# A nanobody interface on glycoprotein 24A

An aspartate sits on a strand of *Dictyostelium discoideum* glycoprotein 24A, between a patch of proline, leucine and isoleucine side chains and a run of charged residues. This site is the target of a nanobody (VHH). Every structure and binding outcome described here comes from computation, and none has been measured.

Target sequence: MVDLKITLVNEDGESTISGKGHPLPAPLIFPPIYIFRFTQYQTEGKLWDKNEFQIKSGKIEFDGEEYDIPESKGTWSKDDEENAIDVNLHLFRPPEKFFPKN

Starting nanobody: QVQLQESGGGLVQPGGSLRLSCAASGFTNPYQSLNWVRQAPGEGREWVSSIALYDGSTYYADSVKGRFTIARDNVKNTLYLLMDSLKSDDTAVYYCARGYLNAYNRDLYVLSWGQGTQVTVSS

This is the structural model for those sequences.
């Protein structure tokens, strides 16, 4: 696991989640969804008050790479058993590094 | 709290059939899958079959395709694996698992495991 930060901007302002994380395998649906699991995380901003959100813009910082998030939608869920957060985003052609290995 | 409880394993002759069941409750994330994974003695775990919660799509390892059927009863929250035409190579402990699957590359990340049920195919 490596440092992972997602910054999201919506009508309520900027929100972030950062911590240790990695991409997870995702189901084959359309539009494509990408799942990021965070542990040892810290959240800021109002976006996390709702399980579903609109995204005007954002950024993913993962393992030395940055990806600008276009206007889109997302969801998140908490895994209380693992004390982890899964952030689910619809991305357009992100770097292959954002796909889980093997 | 998510709980996974398998049942239905046993001893069967080659060519026989078994139905495995897994009581599987507590899921709230539609992007997860329910999965069967098996482990033969002295071997690593082998993915067998999955059903996606989002749309009910089913997926099978090549080694079991055409012989095994995965199904889910959403009312009873029960996952099934119907195993037909069993072979000695199918002998293993079968685990029910909750996790995330990418069926394209067969990548499964397991969040929770059941305790397993033994299937033995022997004459």
């Amino acid at each position: 696991m490596v440092d992972l930060k997602i910054t999201l901007v919506n009508e309520d302002g900027e929100s972030t989640i950062s911590g240790k994380g990695h991409p997870l395998p995702a189901p084959l649906i359309f539009p494509p969804i990408y799942i990021f699991r965070f542990t040892q995380y810290q959240t800021e901003g109002k976006l996390w008050d709702k399980n579903e959100f609109q995204i005007k813009s954002g950024k993913i910082e993962f393992d030395g790479e940055e990806y600008d998030i276009p206007e889109s939608k997302g969801t998140w869920s908490k895994d209380d058993e693992e004390n982890a957060i899964d952030v689910n985003l619809h991305l357009f052609r992100p770097p292959e590094k954002f796909f889980p290995k093997n | 709290q998510v709980q996974l409880q398998e049942s239905g394993g046993g001893l069967v002759q080659p060519g026989g059939s078994l139905r495995l069941s897994c009581a599987a409750s507590g899921f709230t994330n539609p992007y997860q899958s329910l999965n069967w994974v098996r482990q033969a003695p002295g071997e690593g775990r082998e993915w067998v079959s999955s059903i996606a919660l989002y749309d009910g799509s089913t997926y099978y390892a090549d080694s079991v395709k055409g012989r095994f059927t995965i199904a889910r009863d959403n009312v009873k929250n029960t996952l099934y694996l119907l195993m037909d035409s069993l072979k000695s190579d199918d002998t293993a402990v079968y685990y029910c698992a909750r996790g995330y699957l990418n069926a394209y590359n067969r990548d499964l990340y397991v969040l929770s495991w059941g305790q397993g049920t033994q299937v033995t195919v022997s004459s």

Numbering is sequential along each chain and follows no antibody scheme. At the start, the binder's CDR3 reaches that aspartate, D86, and the target loop around P25, while CDR1 lies against the neighbouring strands. Each round is compared with the working design, the best variant up to that point.

## CDR1 and CDR3 across the site

Round 1 combines T28H, Y100F and Y104G. Binder T28 has no stable contact, Y100 lies against target L24, P25 and I35 and hydrogen-bonds to D86, and binder Y104 rests on target L28. Predicted affinity is much higher, and the variant becomes the working design. H28 meets target K78 and D79, with a hydrogen bond to D86 and a backbone bond to S77. F100 keeps the nonpolar contacts, and G104 only grazes target L28. Binder N29 switches its hydrogen bonding from target S77 to D86 and N88. Removing the Y100 hydroxyl may free D86 for CDR1, although no single substitution can take the credit.

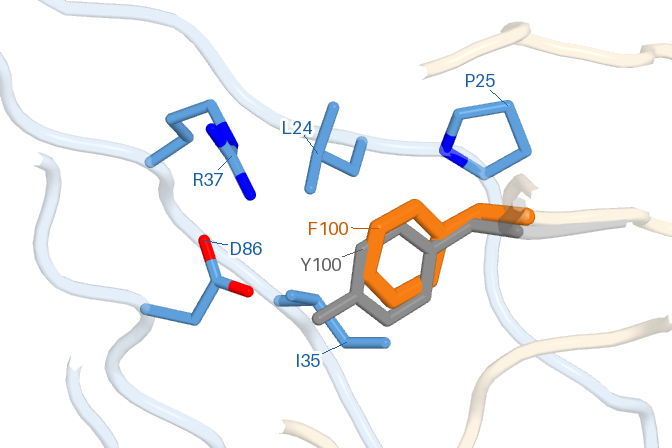
Y100F beside target L24, P25, I35 and D86, with the old side chain gray, the new one orange and target residues blue. Throughout, dashed lines are the polar contacts of just the one model drawn; the text counts only contacts that most of the models share.

Round 2 tests Y31F. Binder Y31 sits among target P27, I29, I33, I35 and N88 and hydrogen-bonds to H90. The substitution is predicted to be neutral and is not kept. F31 preserves the packing without the H90 bond, suggesting that the ring matters more than its hydroxyl.

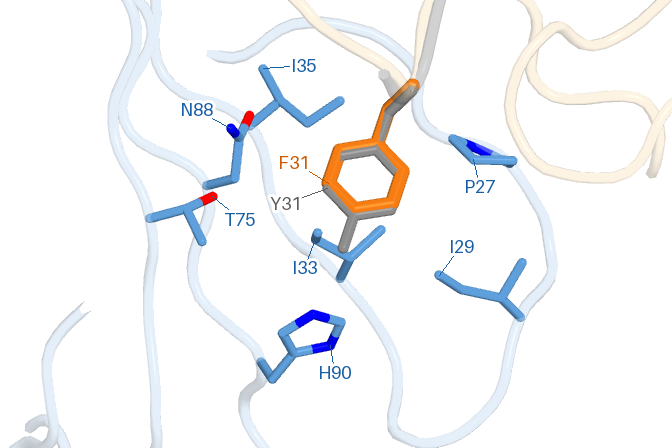
Y31F among target P27, I29, I33, I35, N88 and H90.

Round 3 introduces N29H, N102I and D107L. Binder N29 bonds to target D86 and N88, binder N102 skims target P25, A26 and L28, and binder D107 rests on P25. The set is predicted to weaken binding and is dropped. The nanobody shifts, with H29 turning to target S77, K78 and D79 and binder H28 losing its hold there. I102 touches target P25 and N102, while L107 finds no steady partner. The larger residue at 29 may displace CDR1, but the CDR3 changes could also contribute.

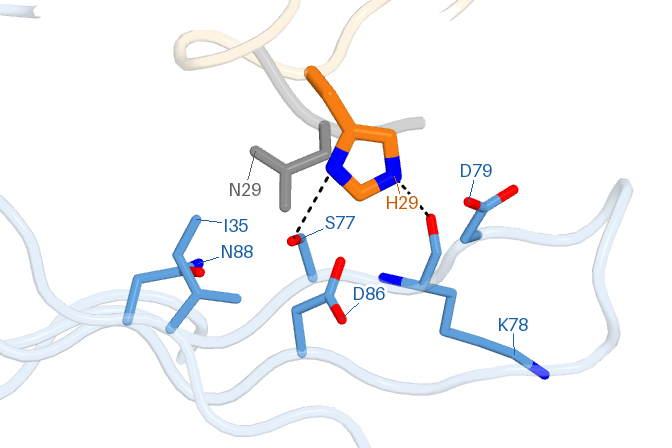
N29H near target S77, K78, D79, D86 and N88.

## The flanks: CDR2 and the base of CDR3

Round 4 makes L111W, replacing a leucine that lies against target R37. Predicted affinity is lower, so the leucine stays. W111 only brushes target R37, D79, E81 and E82. CDR3 gains contacts elsewhere, but binder H28 and Y31 lose their bonds to target D86 and H90, respectively. The indole is probably too bulky to settle on this charged edge.

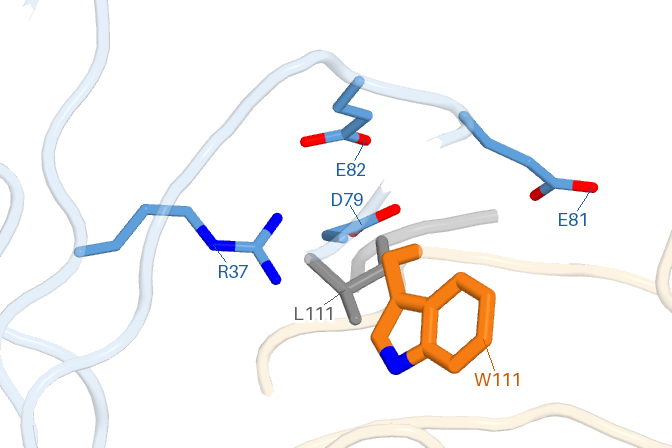
L111W beside target R37, D79, E81 and E82.

In round 5, Y54V replaces a CDR2 tyrosine that rests on target I29. The change is predicted to be slightly beneficial and is carried forward. V54 contacts target P27 instead, and binder Y31 loses its bond to target H90. A compact nonpolar side chain may fit this proline-rich loop more easily.

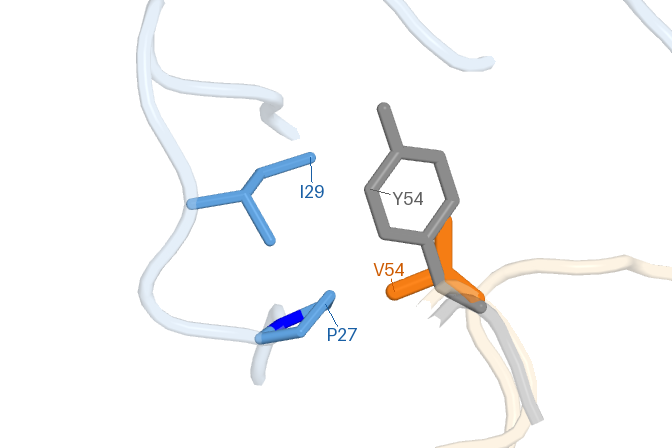
Y54V with target P27 and I29.

Round 6 brings A52S, L101Y and L111I. Binder A52 has no lasting contact, L101 skims target P25, A26 and P27, and L111 now only grazes target R37, D79 and E82. Predicted affinity is slightly higher, and all three enter the working design. S52 and Y101 remain marginal to the interface, whereas I111 settles against target E82. Hydrogen bonds appear from binder H28 to target R37, binder Y31 to target H90, and binder N102 to the backbone of target A26. The gain may come from small adjustments of the loops, and its source is not isolated.

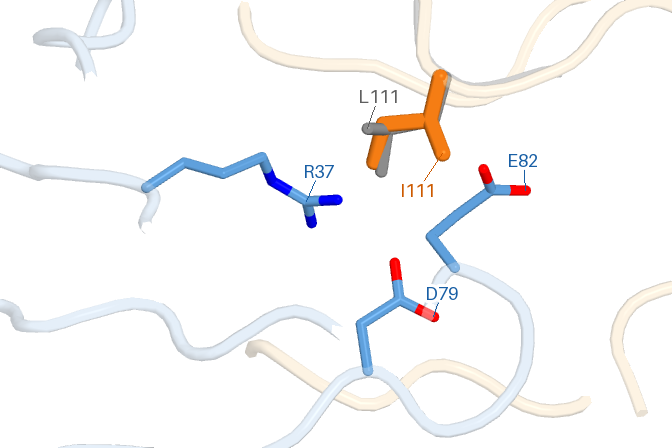
L111I near target R37, D79 and E82.

## CDR1 and the polar strands

Round 7 tests H28Y. The histidine hydrogen-bonds to target R37 and D86 and lies along K78 and D79. Predicted affinity is essentially unchanged, and H28 is retained. Y28 gives up those hydrogen bonds but keeps the packing and makes a backbone bond to target S77. Contacts gained elsewhere may also help to offset the loss.

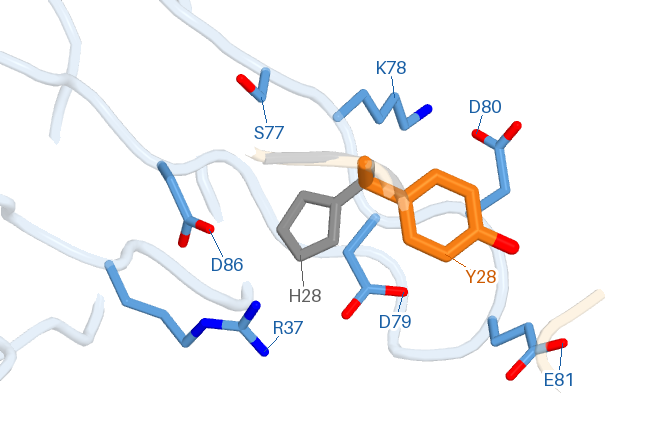
H28Y alongside target R37, S77, K78, D79 and D86.

Round 8 combines H28T, Y101F and I111L. Beforehand, H28 engages target R37, K78, D79 and D86, Y101 skims the target's P25 loop, and I111 rests on target E82. The combination is predicted to be deleterious and is set aside. T28 bonds to the backbone of target K78, F101 stays peripheral, and L111 contacts target R37 in place of E82. Binder Y31 also loses its bond to target H90. The altered contacts at 28 and 111 are both plausible causes.

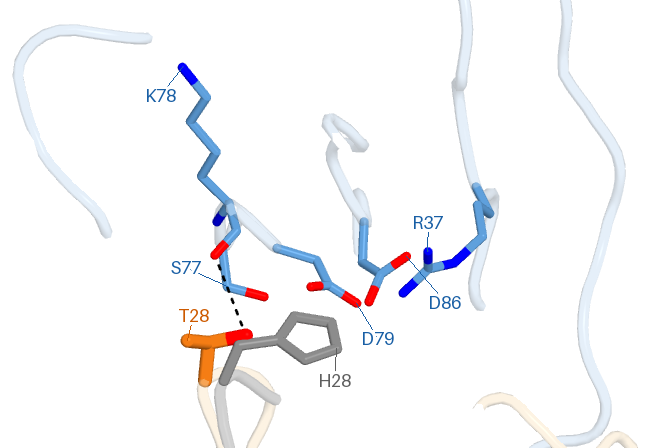
H28T with target R37, S77, K78, D79 and D86.

Round 9 repeats H28T and Y101F, now with Y31F, whose tyrosine occupies the target's isoleucine patch and bonds to H90. The predicted effect on binding is neutral, leaving the working design as it is. T28 again bonds to the target K78 backbone, F31 keeps the ring contacts, and F101 makes little contact. Since H28T and Y101F are tolerated here, I111L becomes the likelier liability in round 8, although the backgrounds also differ at 31.

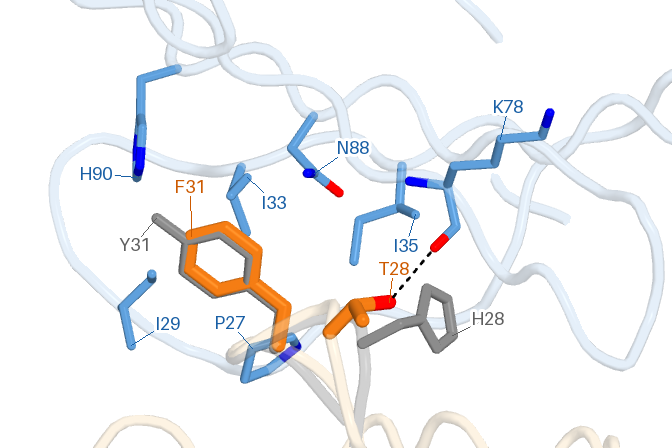
Y31F and H28T with target P27, I29, I33, I35, K78, N88 and H90.

Round 10 introduces N29L, R98Q and N105T. Binder N29 bonds to target D86 and N88, R98 forms salt bridges with target D79 and E81, and N105 touches target N102. Predicted affinity is far lower, and the variant is discarded. Its placement on the target is too uncertain for new contacts to be assigned. Leucine cannot reproduce the amide's hydrogen bonds and glutamine lacks arginine's charge, so lost polar pairing is a reasonable inference.

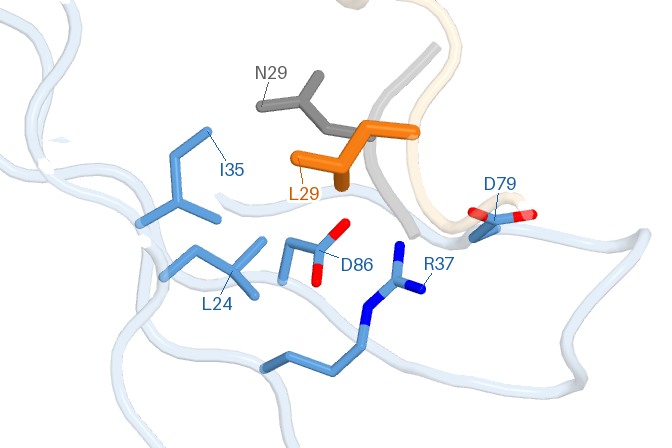
N29L near target I35, R37, D79 and D86, with the earlier binder superimposed on the new pose.

Round 11 makes H28N, F100Y and Y109S. H28 bonds to target R37 and D86, F100 covers target L24, P25 and I35, and Y109 lies on target H22, L24 and P25 with a hydrogen bond to H22. These substitutions are predicted to weaken binding and are not adopted. N28 stays against target K78 and D79, Y100 regains its bond to target D86, and S109 reaches only target P25. Losing the ring at 109 may be costly, and the restored D86 bond does not rescue the combination.

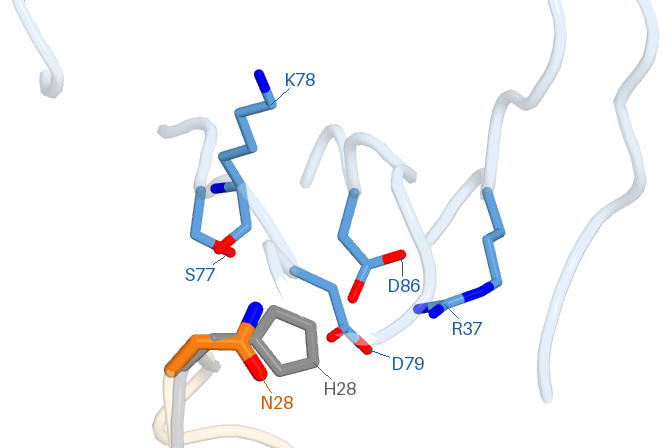
H28N beside target R37, S77, K78, D79 and D86.

## The nonpolar patch and its border

Round 12 joins Y31F, V54R and Y101F. Y31 fills the target's isoleucine patch, V54 rests on target P27, and Y101 brushes the same loop. The result is lower predicted affinity, and the working design stands. The phenylalanines sit much as the tyrosines do, apart from the missing bond to target H90, while R54 moves to target I29. Both are tolerated in round 9, which points tentatively to the long, charged arginine as a poor match for this nonpolar surface.

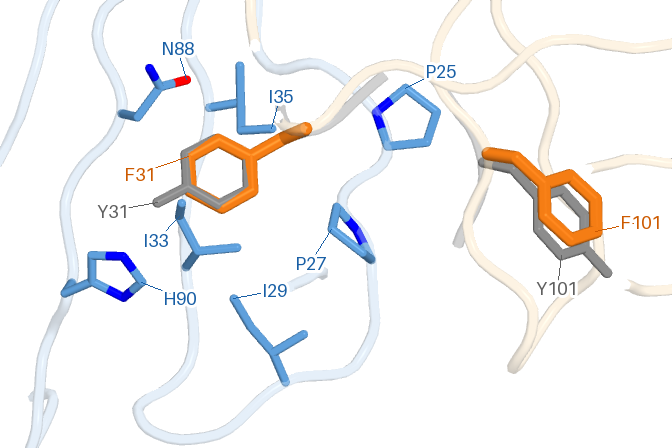
Y31F and Y101F with target P25, P27, I29, I33, I35, N88 and H90.

Round 13 revisits Y31F alone, with the tyrosine contacting target P27, I29, I33, I35, N88 and H90. Once more the substitution is predicted to be neutral, and Y31 remains. F31 leaves target I35 and packs against H90 rather than bonding to it, consistent with a dispensable hydroxyl.

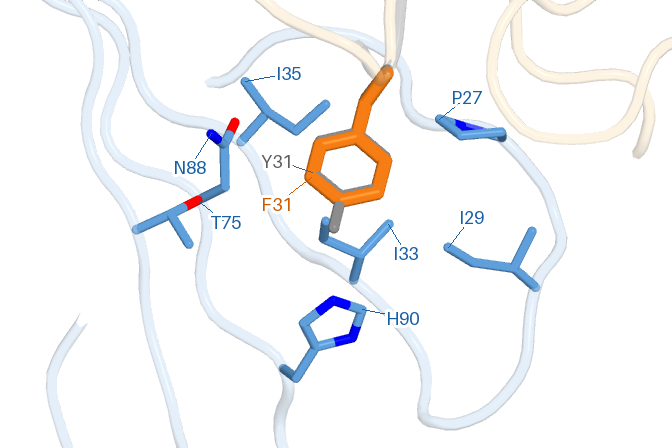
Y31F surrounded by target P27, I29, I33, I35, T75, N88 and H90.

Round 14 applies F100W, N102L and Y109T. F100 covers target L24, P25 and I35, binder N102 touches target P25 and bonds to the A26 backbone, and Y109 engages target H22, L24 and P25. The set is predicted to be strongly deleterious and is rejected. No reliable arrangement of the complex emerges, so contacts cannot explain the result. All three original residues meet target P25, and changing their shapes together may spoil the fit around it.

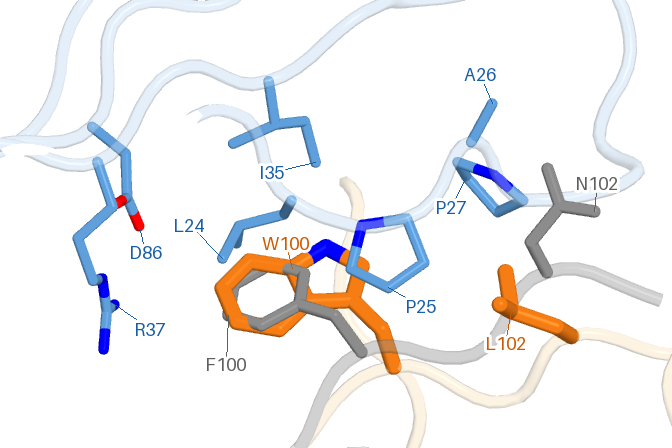
F100W and N102L near target L24, P25, A26, P27 and I35.

Round 15 tests N29K, replacing the asparagine that bonds to target D86 and N88. It is predicted to weaken binding greatly and is not kept. K29 only grazes target K78 and D79, and binder H28 loses its contacts with target R37, K78 and D79. Although lysine could in principle pair with an aspartate, it forms no salt bridge here. The position appears to need the short reach of an amide that both donates and accepts hydrogen bonds.

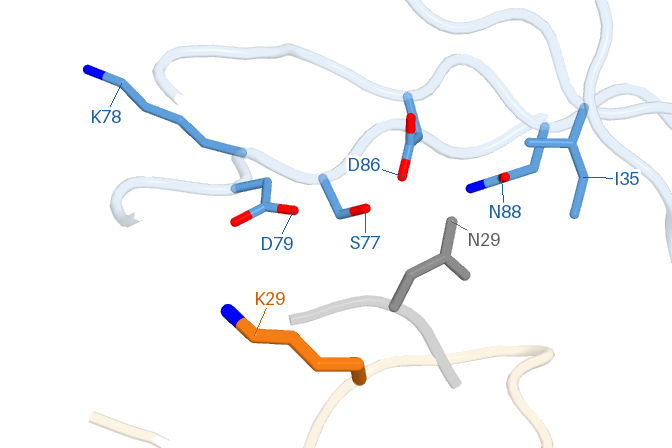
N29K among target I35, S77, K78, D79, D86 and N88.

## The whole interface

The best design is that of round 6, with predicted affinity far higher than at the start and a confidently modelled interface. It carries T28H, A52S, Y54V, Y100F, L101Y, Y104G and L111I.

Final nanobody: QVQLQESGGGLVQPGGSLRLSCAASGFHNPYQSLNWVRQAPGEGREWVSSISLVDGSTYYADSVKGRFTIARDNVKNTLYLLMDSLKSDDTAVYYCARGFYNAGNRDLYVISWGQGTQVTVSS

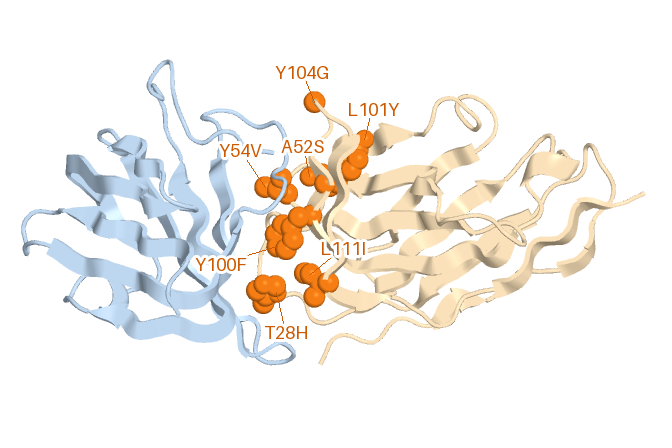
The final complex, with the target pale blue, the binder pale orange and side chains that differ from the start shown as orange spheres.

The predictions favor a binder that pairs short polar groups with target D86 and N88 while covering the adjacent nonpolar patch with aromatic rings. Asparagine at binder position 29 has the clearest support, since every variant replacing it fares worse. Position 31 accepts tyrosine or phenylalanine, and position 28 accepts histidine, tyrosine or, in one combination, threonine. On evidence from grouped substitutions only, the models also favor binder F100, N102 and Y109 around target P25, and binder R98 opposite target D79 and E81. At the flanks they lean toward compact, branched side chains, valine at 54 and isoleucine at 111. They disfavor lysine at 29, tryptophan at 111 and, less certainly, arginine at 54 or a small residue at 109.